# Nanobody recognition of a DUF2442 domain

The surface this nanobody covers has two parts: a stretch of loops and strand dotted with aspartates, and a helical face that presents aromatic and aliphatic side chains. It belongs to a DUF2442 domain-containing protein from Chloroflexota.

Target sequence: MLHEMVEVTNFRITGPYRLWLEFDDGAAQEIDFEPILYGNLYGPLRNPEVFAQVEIDPIARTLVWPNGADFDPETLRNWPQYRDAWIEAVARLRERDPAPVA

Starting nanobody: QVQLQESGGGLVQAGGSLRLSCAVSGSNFRIIYMGWYRQAPGKQREFVASITSRGVINYRDSVKGRFTISRDNAKNTVYLQMNSLKPEDTAVYYCNAEIIDLDRYYTPQDYWGQGTQVTVSS

The two are predicted to dock like this:
Amino acid sequence: MLHEMVEVTNFRITGPYRLWLEFDDGAAQEIDFEPILYGNLYGPLRNPEVFAQVEIDPIARTLVWPNGADFDPETLRNWPQYRDAWIEAVARLRERDPAPVA
Amino acid sequence: QVQLQESGGGLVQAGGSLRLSCAVSGSNFRIIYMGWYRQAPGKQREFVASITSRGVINYRDSVKGRFTISRDNAKNTVYLQMNSLKPEDTAVYYCNAEIIDLDRYYTPQDYWGQGTQVTVSS
């Protein structure tokens, strides 16, 4: 099955950890990133000063942050279909490394 | 299933060097983050160095200038070159990878290696 190729063409910050995104197919999404900002790559984005430094990478055509975090454009484009699975997945990241006990 | 295998640990005199490797095996994933962490007895695991799929590198301040992280994307392997080793660098070193799992609805997953002992004697 072919995975649809999309590009992020624009964004604006609409609140703490929230972005409005526009895509090359004419769609738009508003995404609240707060529930998924966990793990070694995405967790640092919980610092609001870091989150606000989001840009569109002109080559990858997706969101990128200064620490190298990014997202697959199709995941962003179809966020309602991915959101619950992402929240569940990052919950395990949050729990796995709280202290040196396991 | 994704698995990480560290190698390269051992015993070395202060001032010496070691090179750690971490190879990632498996299928249907895209690596987005690789990192090295260490844990000394009775202490919490601490960050050492990381490299992202985009090539962004970070180091713990205490190792900057002495340690170098690099990767070989063709081999799905990350390296940690450790120079000018000090007794305080003694720890079990763990490799961490964060991936996008193409078989699990493109969600993030993390994996940890079993660890490799680094002992720096004075």

Residues are numbered sequentially along each chain, not by an antibody convention. All structures and changes in binding are predictions rather than measurements.

The binder's CDR1 lies against target Leu41 and Tyr42, CDR2 approaches target Asp57 and Asp70, and CDR3 runs along the helix bearing target Trp86. Each variant is built on and compared with the parent sequence, the best design up to that point. Substitutions are always in the binder.

## 1. Tyr105 to Leu and Gln109 to Glu

In CDR3, Tyr105 rests against target Gln81 and Tyr82 and hydrogen-bonds to the Gln81 backbone, while Gln109 hydrogen-bonds to target Arg92. The variant seems, by prediction, to bind about as strongly as the parent sequence, which is retained.

Leu105 meets target Met1, Tyr82 and Ala85. Glu109 only grazes Arg92, and binder Asp110 loses its backbone hydrogen bond to target Arg96. New nonpolar contact may offset the lost polar bonds.

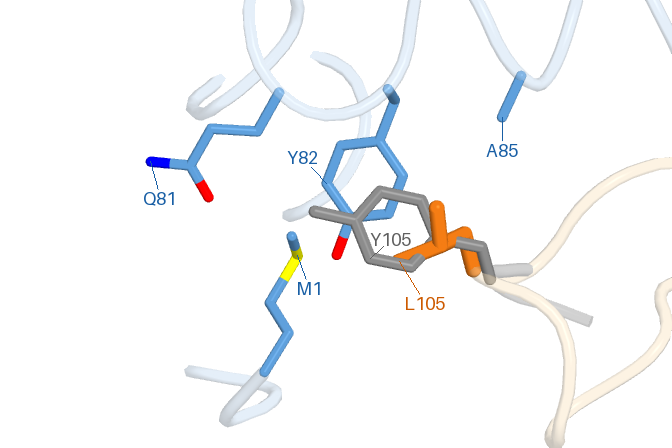
Tyr105 to Leu near target Met1, Gln81, Tyr82 and Ala85, with the old side chain gray, the new one orange and target residues blue. Each close-up shows one of several predicted models, with close polar atoms joined by dashes; the description keeps to bonds found in a majority of the models.

## 2. Tyr33 to Lys and Tyr106 to Trp

Tyr33 in CDR1 lies against target Asn40 and Leu41. Tyr106 in CDR3 touches target His3 and forms a backbone hydrogen bond to Trp86. Our calculations indicate that the pair strongly disfavors complex formation, and it is dropped.

No reliable binding arrangement emerges. Lysine removes an aromatic face and tryptophan adds bulk, but their effects cannot be separated.

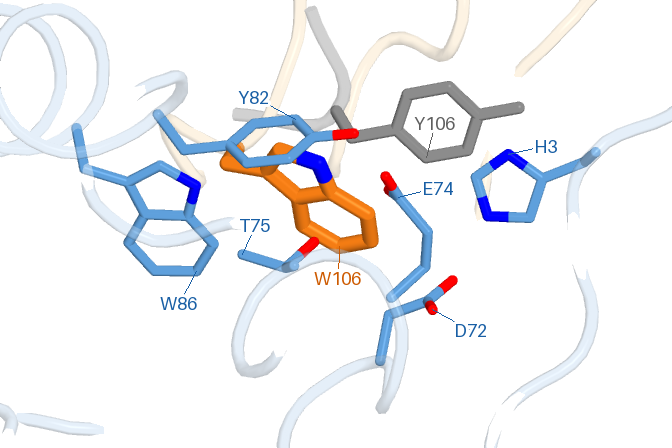
Tyr106 to Trp, overlaid on the parent's pose, near target His3, Tyr82 and Trp86.

## 3. Thr52 to Asn

Thr52 in CDR2 sits against target Leu41 and Gly68. Predicted binding with asparagine worsens, so threonine stays.

Asn52 still touches Leu41 and hydrogen-bonds to the target Asn67 backbone, but leaves Gly68. Despite new polar contacts elsewhere, binder Arg54 no longer nestles against target Asp57 and Asp70, and binder Tyr33 slips off Leu41. The longer side chain may unsettle its neighbors.

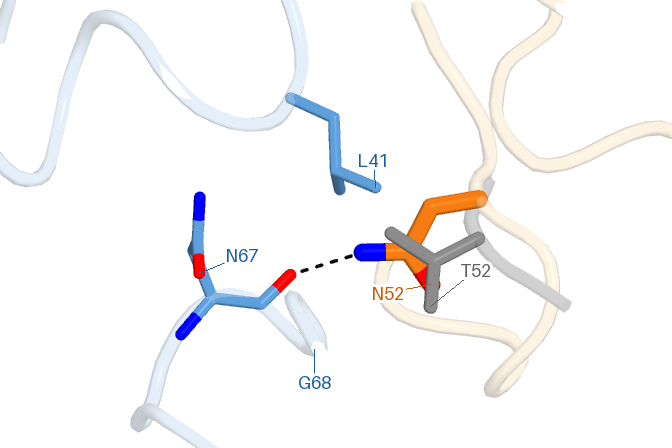
Thr52 to Asn beside target Leu41, Asn67 and Gly68.

## 4. Thr52 to Ile

The same threonine, against target Leu41 and Gly68, now becomes nonpolar. From what the model says, isoleucine likely diminishes binding, and it is not kept.

Ile52 holds both contacts, yet binder Tyr33, Arg54 and Val56 lose packing against target Leu41, Asp57 and Asn67, respectively. Both replacements are larger than threonine, which suggests that space here is limited.

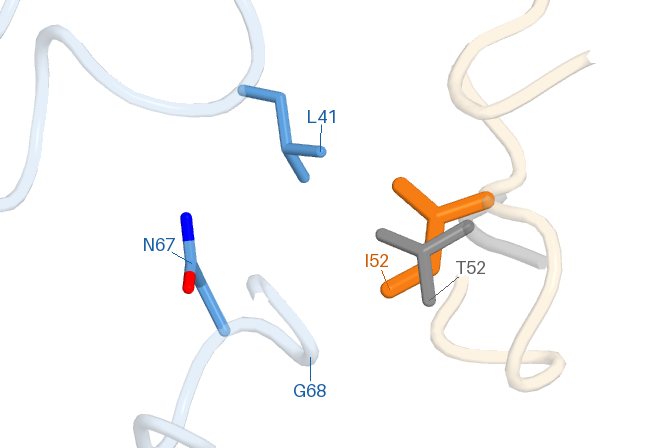
Thr52 to Ile beside target Leu41, Asn67 and Gly68.

## 5. Tyr33 to Glu

Tyr33, whose ring covers target Asn40 and Leu41, is now changed alone. The variant appears in the prediction to bind far less strongly than the parent sequence and is discarded.

No dependable pose is found. With the earlier lysine variant, this suggests that a charged, flexible chain cannot replace the ring against this uncharged patch.

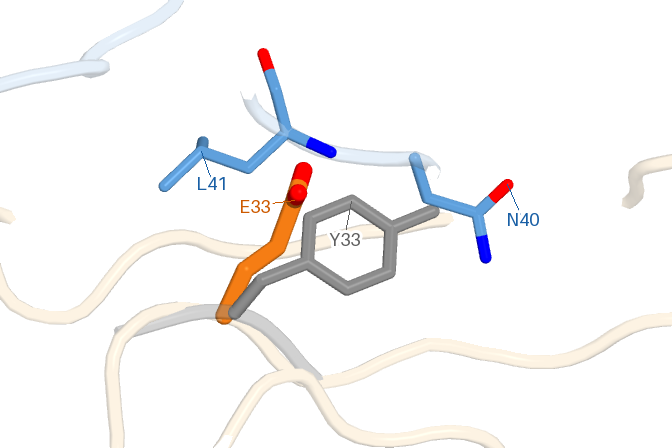
Tyr33 to Glu, overlaid on the parent's pose, with target Asn40 and Leu41.

## 6. Tyr105 to Phe and Tyr106 to Thr

These tyrosines contact target Gln81 and Tyr82, and target His3 and Trp86, respectively. Our calculations indicate that the substitutions strongly disfavor association, and neither is adopted.

Phe105 keeps Tyr82 but loses Gln81, and Thr106 scarcely reaches Trp86. Binder Pro108 also leaves target Ala89. Loss of the backbone bond at position 106 may loosen the loop, though neither substitution is isolated.

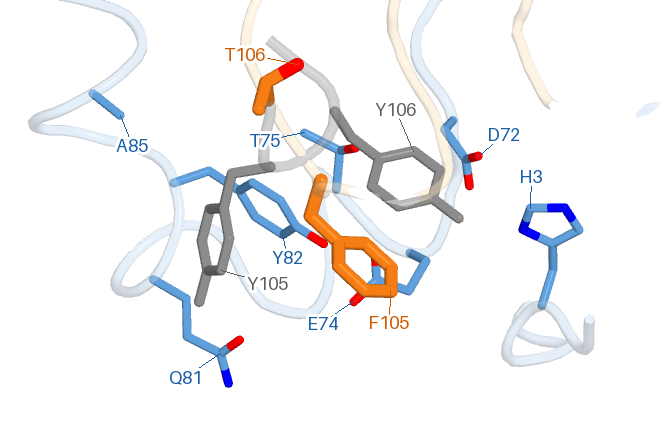
Tyr105 to Phe and Tyr106 to Thr near target His3, Gln81, Tyr82 and Ala85.

## 7. Tyr105 to Trp and Pro108 to Arg

Tyr105 adjoins target Gln81 and Tyr82, while Pro108, also in CDR3, rests on target Trp86 and Ala89. Modelled binding with this pair worsens sharply, and the parent sequence stands.

The complex has no trustworthy geometry. Arginine would bring charge into a nonpolar site, a plausible cost, but the bulky tryptophan may also contribute.

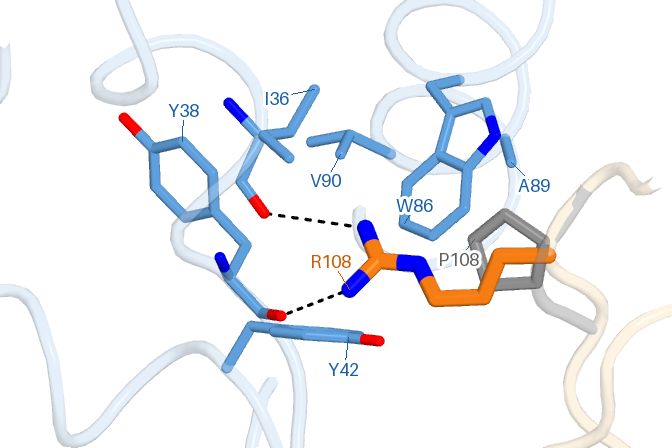
Pro108 to Arg among target Tyr38, Tyr42, Trp86, Ala89 and Val90.

## 8. Leu102 to Tyr

Leu102 in CDR3 has no persistent contact with the target. According to the model, tyrosine likely enhances binding, and this variant becomes the parent sequence.

Tyr102 only brushes target Asp72. Binder Arg30 gains a salt bridge to target Asp70, while binder Tyr33 loses contact with Leu41. These shifts also occur in variants that fare poorly, so the contacts do not explain the gain.

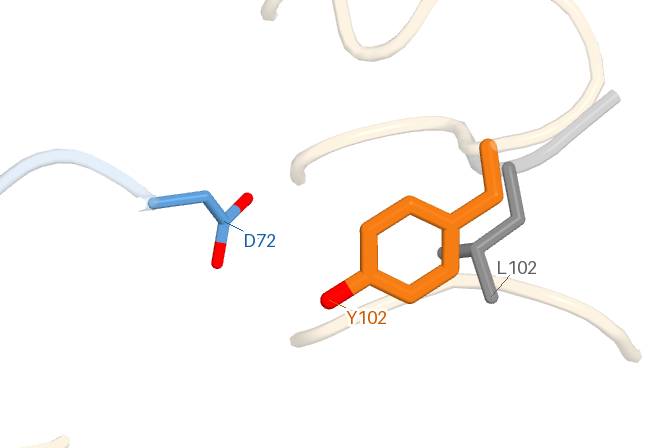
Leu102 to Tyr near target Asp72.

## 9. Tyr105 to Arg and Tyr106 to Gly

In the current parent, Tyr105 touches target Ala85, and Tyr106 leans on target Tyr82 while its backbone bonds to Trp86. It seems from the prediction that this variant binds more strongly, and both substitutions are carried forward.

Arg105 forms a salt bridge with target Glu88, and Gly106 preserves the Trp86 bond, which needs no side chain. Charge pairing, a more flexible backbone or both may account for the gain.

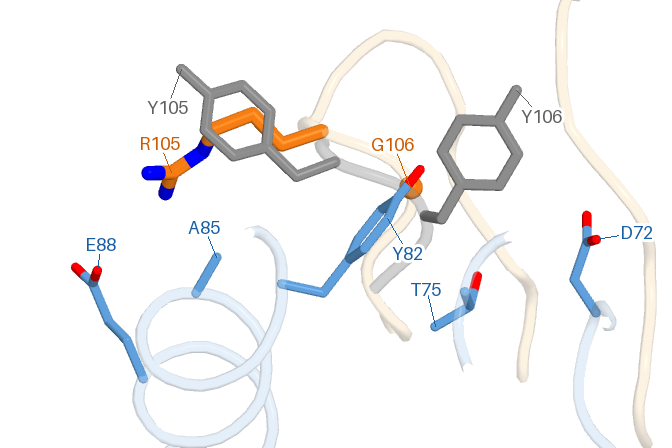
Tyr105 to Arg and Tyr106 to Gly near target Tyr82, Ala85 and Glu88.

## 10. Val56 to Asn

Val56 in CDR2 lies against target Asn67 and Gly68. Our calculations indicate that asparagine is roughly neutral toward complex formation, so valine remains.

Asn56 keeps both contacts and hydrogen-bonds to the target Pro66 backbone. That bond may merely replace one the amide would make with water.

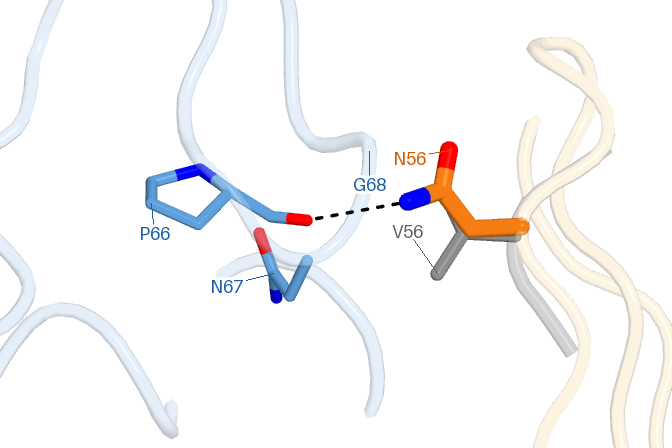
Val56 to Asn beside target Pro66, Asn67 and Gly68.

## 11. Gly106 to Arg

Gly106 engages target Trp86 through its backbone alone. Computed binding with arginine worsens, and glycine is retained.

Arg106 keeps that bond, touches target Tyr82 and forms salt bridges with target Asp72 and Glu74, but binder Arg105 loses Glu88. Exposed ion pairs may not repay the cost of ordering a long side chain and rearranging the loop.

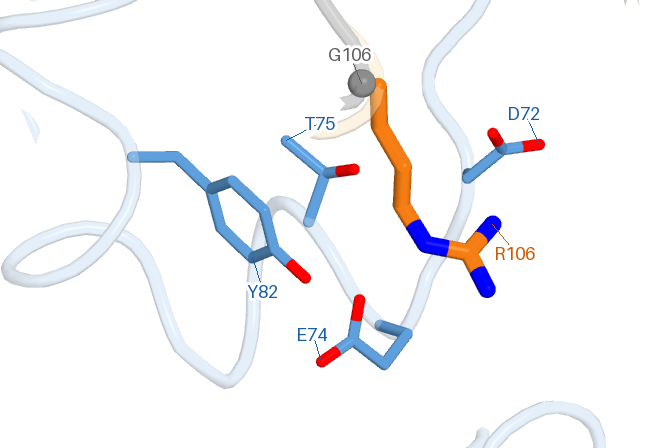
Gly106 to Arg near target Asp72, Glu74, Thr75 and Tyr82.

## 12. Arg30 to Tyr

Arg30 in CDR1 forms a salt bridge with target Asp70. The model suggests that tyrosine likely diminishes binding, and it is set aside.

Tyr30 finds no lasting partner. A neutral ring presumably offers little to this acidic patch.

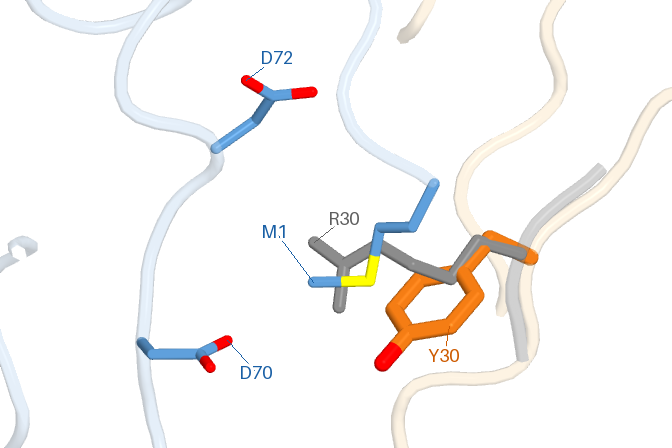
Arg30 to Tyr near target Met1, Asp70 and Asp72.

## 13. Arg30 to Lys

The arginine paired with target Asp70 now gives way to another basic residue. The variant is expected to bind about as strongly as the parent sequence, which is unchanged.

Lys30 pairs with target Asp72 instead. Positive charge appears to matter more than which aspartate receives it.

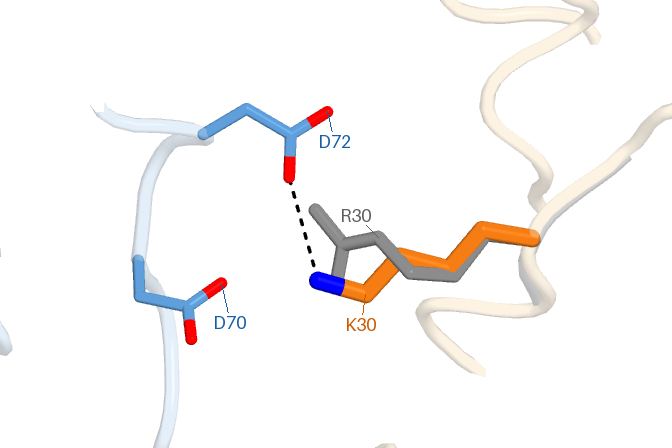
Arg30 to Lys with target Asp70 and Asp72.

## 14. Arg105 to Pro and Pro108 to Leu

Arg105 pairs with target Glu88, and Pro108 sits on target Trp86 and Ala89. Our calculations indicate that these substitutions together disfavor complex formation, and the variant is dropped.

Pro105 makes only glancing contact with target Tyr82, while Leu108 meets target Tyr42 and Trp86. The salt bridge is gone and the backbone constraints differ, but this variant alone cannot locate the cost.

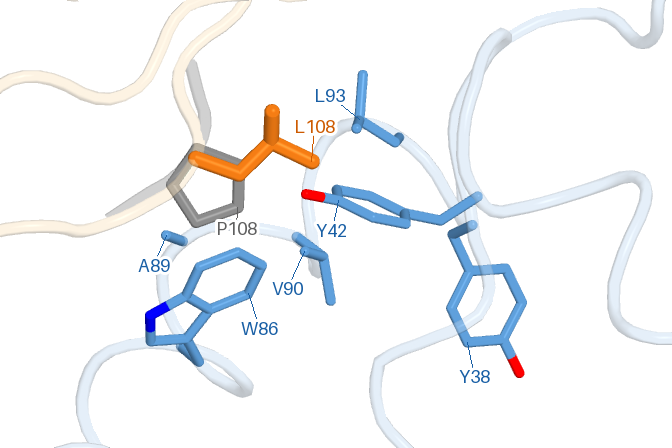
Pro108 to Leu among target Tyr42, Trp86, Ala89 and Leu93.

## 15. Thr107 to Met

Thr107 in CDR3 fits against target Ala85, Trp86 and Ala89. Predicted binding with methionine worsens greatly, so threonine stays.

Met107 trades Ala89 for target Tyr82, and binder Arg105 loses its bridge to Glu88. A compact side chain probably lets the loop lie close to the helix, whereas a long one displaces it.

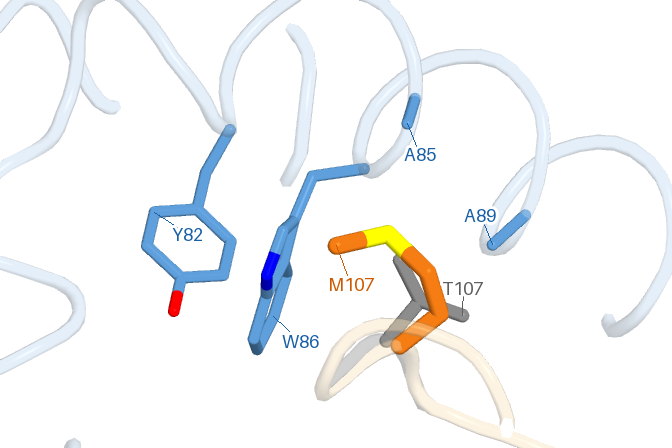
Thr107 to Met against target Tyr82, Ala85, Trp86 and Ala89.

## 16. Ile32 to Leu

Ile32 in CDR1 contacts target Leu41 and Tyr42. From what the model says, leucine likely has little effect on binding, and isoleucine is kept.

Leu32 touches the same residues, so this nonpolar patch appears to accept either branching pattern.

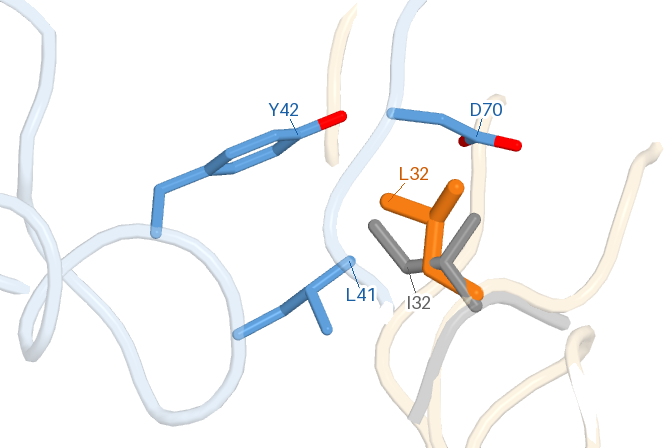
Ile32 to Leu near target Leu41, Tyr42 and Asp70.

## 17. Arg54 to Tyr and Thr107 to Phe

Arg54 in CDR2 lies along target Val64 and Gly68 and forms salt bridges with Asp57 and Asp70. Thr107 contacts target Ala85, Trp86 and Ala89. The variant is predicted to bind far less strongly than the parent sequence and is discarded.

No credible pose results. Tyrosine removes the charge facing the aspartates, and phenylalanine adds bulk where methionine fares badly. Either might be enough.

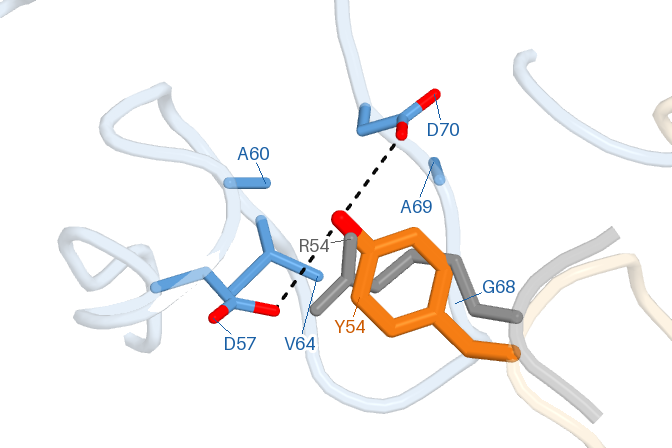
Arg54 to Tyr among target Asp57, Val64, Gly68 and Asp70.

## 18. Pro108 to Leu

Pro108, resting on target Trp86 and Ala89, is now replaced alone. Our calculations indicate that leucine favors complex formation, and it enters the parent sequence.

Leu108 spans target Tyr42, Trp86 and Leu93. Binder Asp110 leaves Leu93 and gains a backbone hydrogen bond to target Arg96. Leucine probably fills this hydrophobic site more completely. Variant 14 differs only by Pro105, which implicates that substitution in its loss.

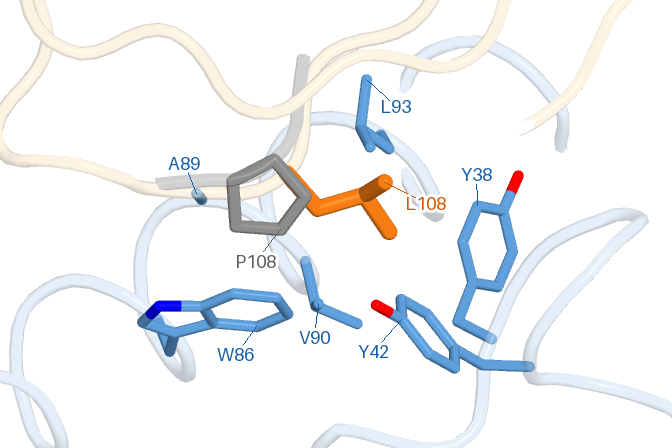
Pro108 to Leu among target Tyr42, Trp86, Val90 and Leu93.

## What the target asks of a binder

The best design is variant 18, which carries Tyr102, Arg105, Gly106 and Leu108. It has a confidently modelled interface and is predicted to bind far better than the starting nanobody.

Final nanobody: QVQLQESGGGLVQAGGSLRLSCAVSGSNFRIIYMGWYRQAPGKQREFVASITSRGVINYRDSVKGRFTISRDNAKNTVYLQMNSLKPEDTAVYYCNAEIIDYDRRGTLQDYWGQGTQVTVSS

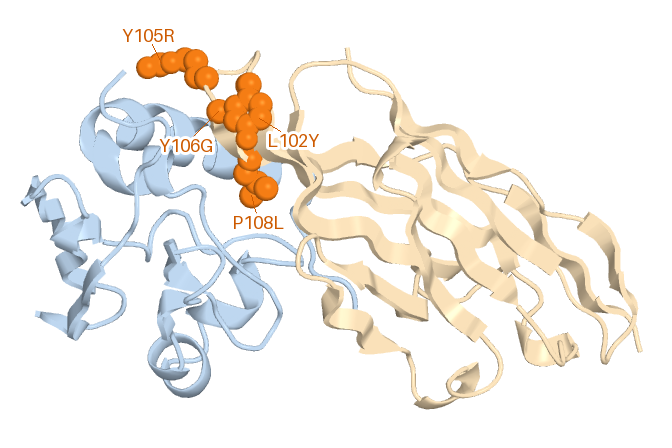
The final complex, with the target pale blue, the binder pale orange and side chains that differ from the start as orange spheres.

On the helical face, the predictions favor leucine at binder position 108 against target Tyr42, Trp86 and Leu93, compact threonine at 107, and a backbone hydrogen bond from 106 to Trp86. Arg105 and Gly106 are favored as a pair, although in the final model Arg105 rests on target Ala85 without its Glu88 bridge. Tyr102 is favored for reasons that remain unclear.

Around target Leu41, they favor isoleucine or leucine at binder position 32, tyrosine at 33 and threonine at 52, while 56 accepts valine or asparagine. The target's aspartates call for arginine or lysine at 30 and probably arginine at 54, which is never changed alone. Binder Tyr37, Asn96 and Glu98 hydrogen-bond to target Asn40, and binder Asp110 pairs with target Arg96, but these positions are untested.

The predictions argue against enlarging binder positions 52 or 107, placing charge at 33, removing it from 30, or introducing proline at 105 or arginine at 106. An added hydrogen bond or salt bridge appears to offer little when it disturbs the fit of neighboring residues.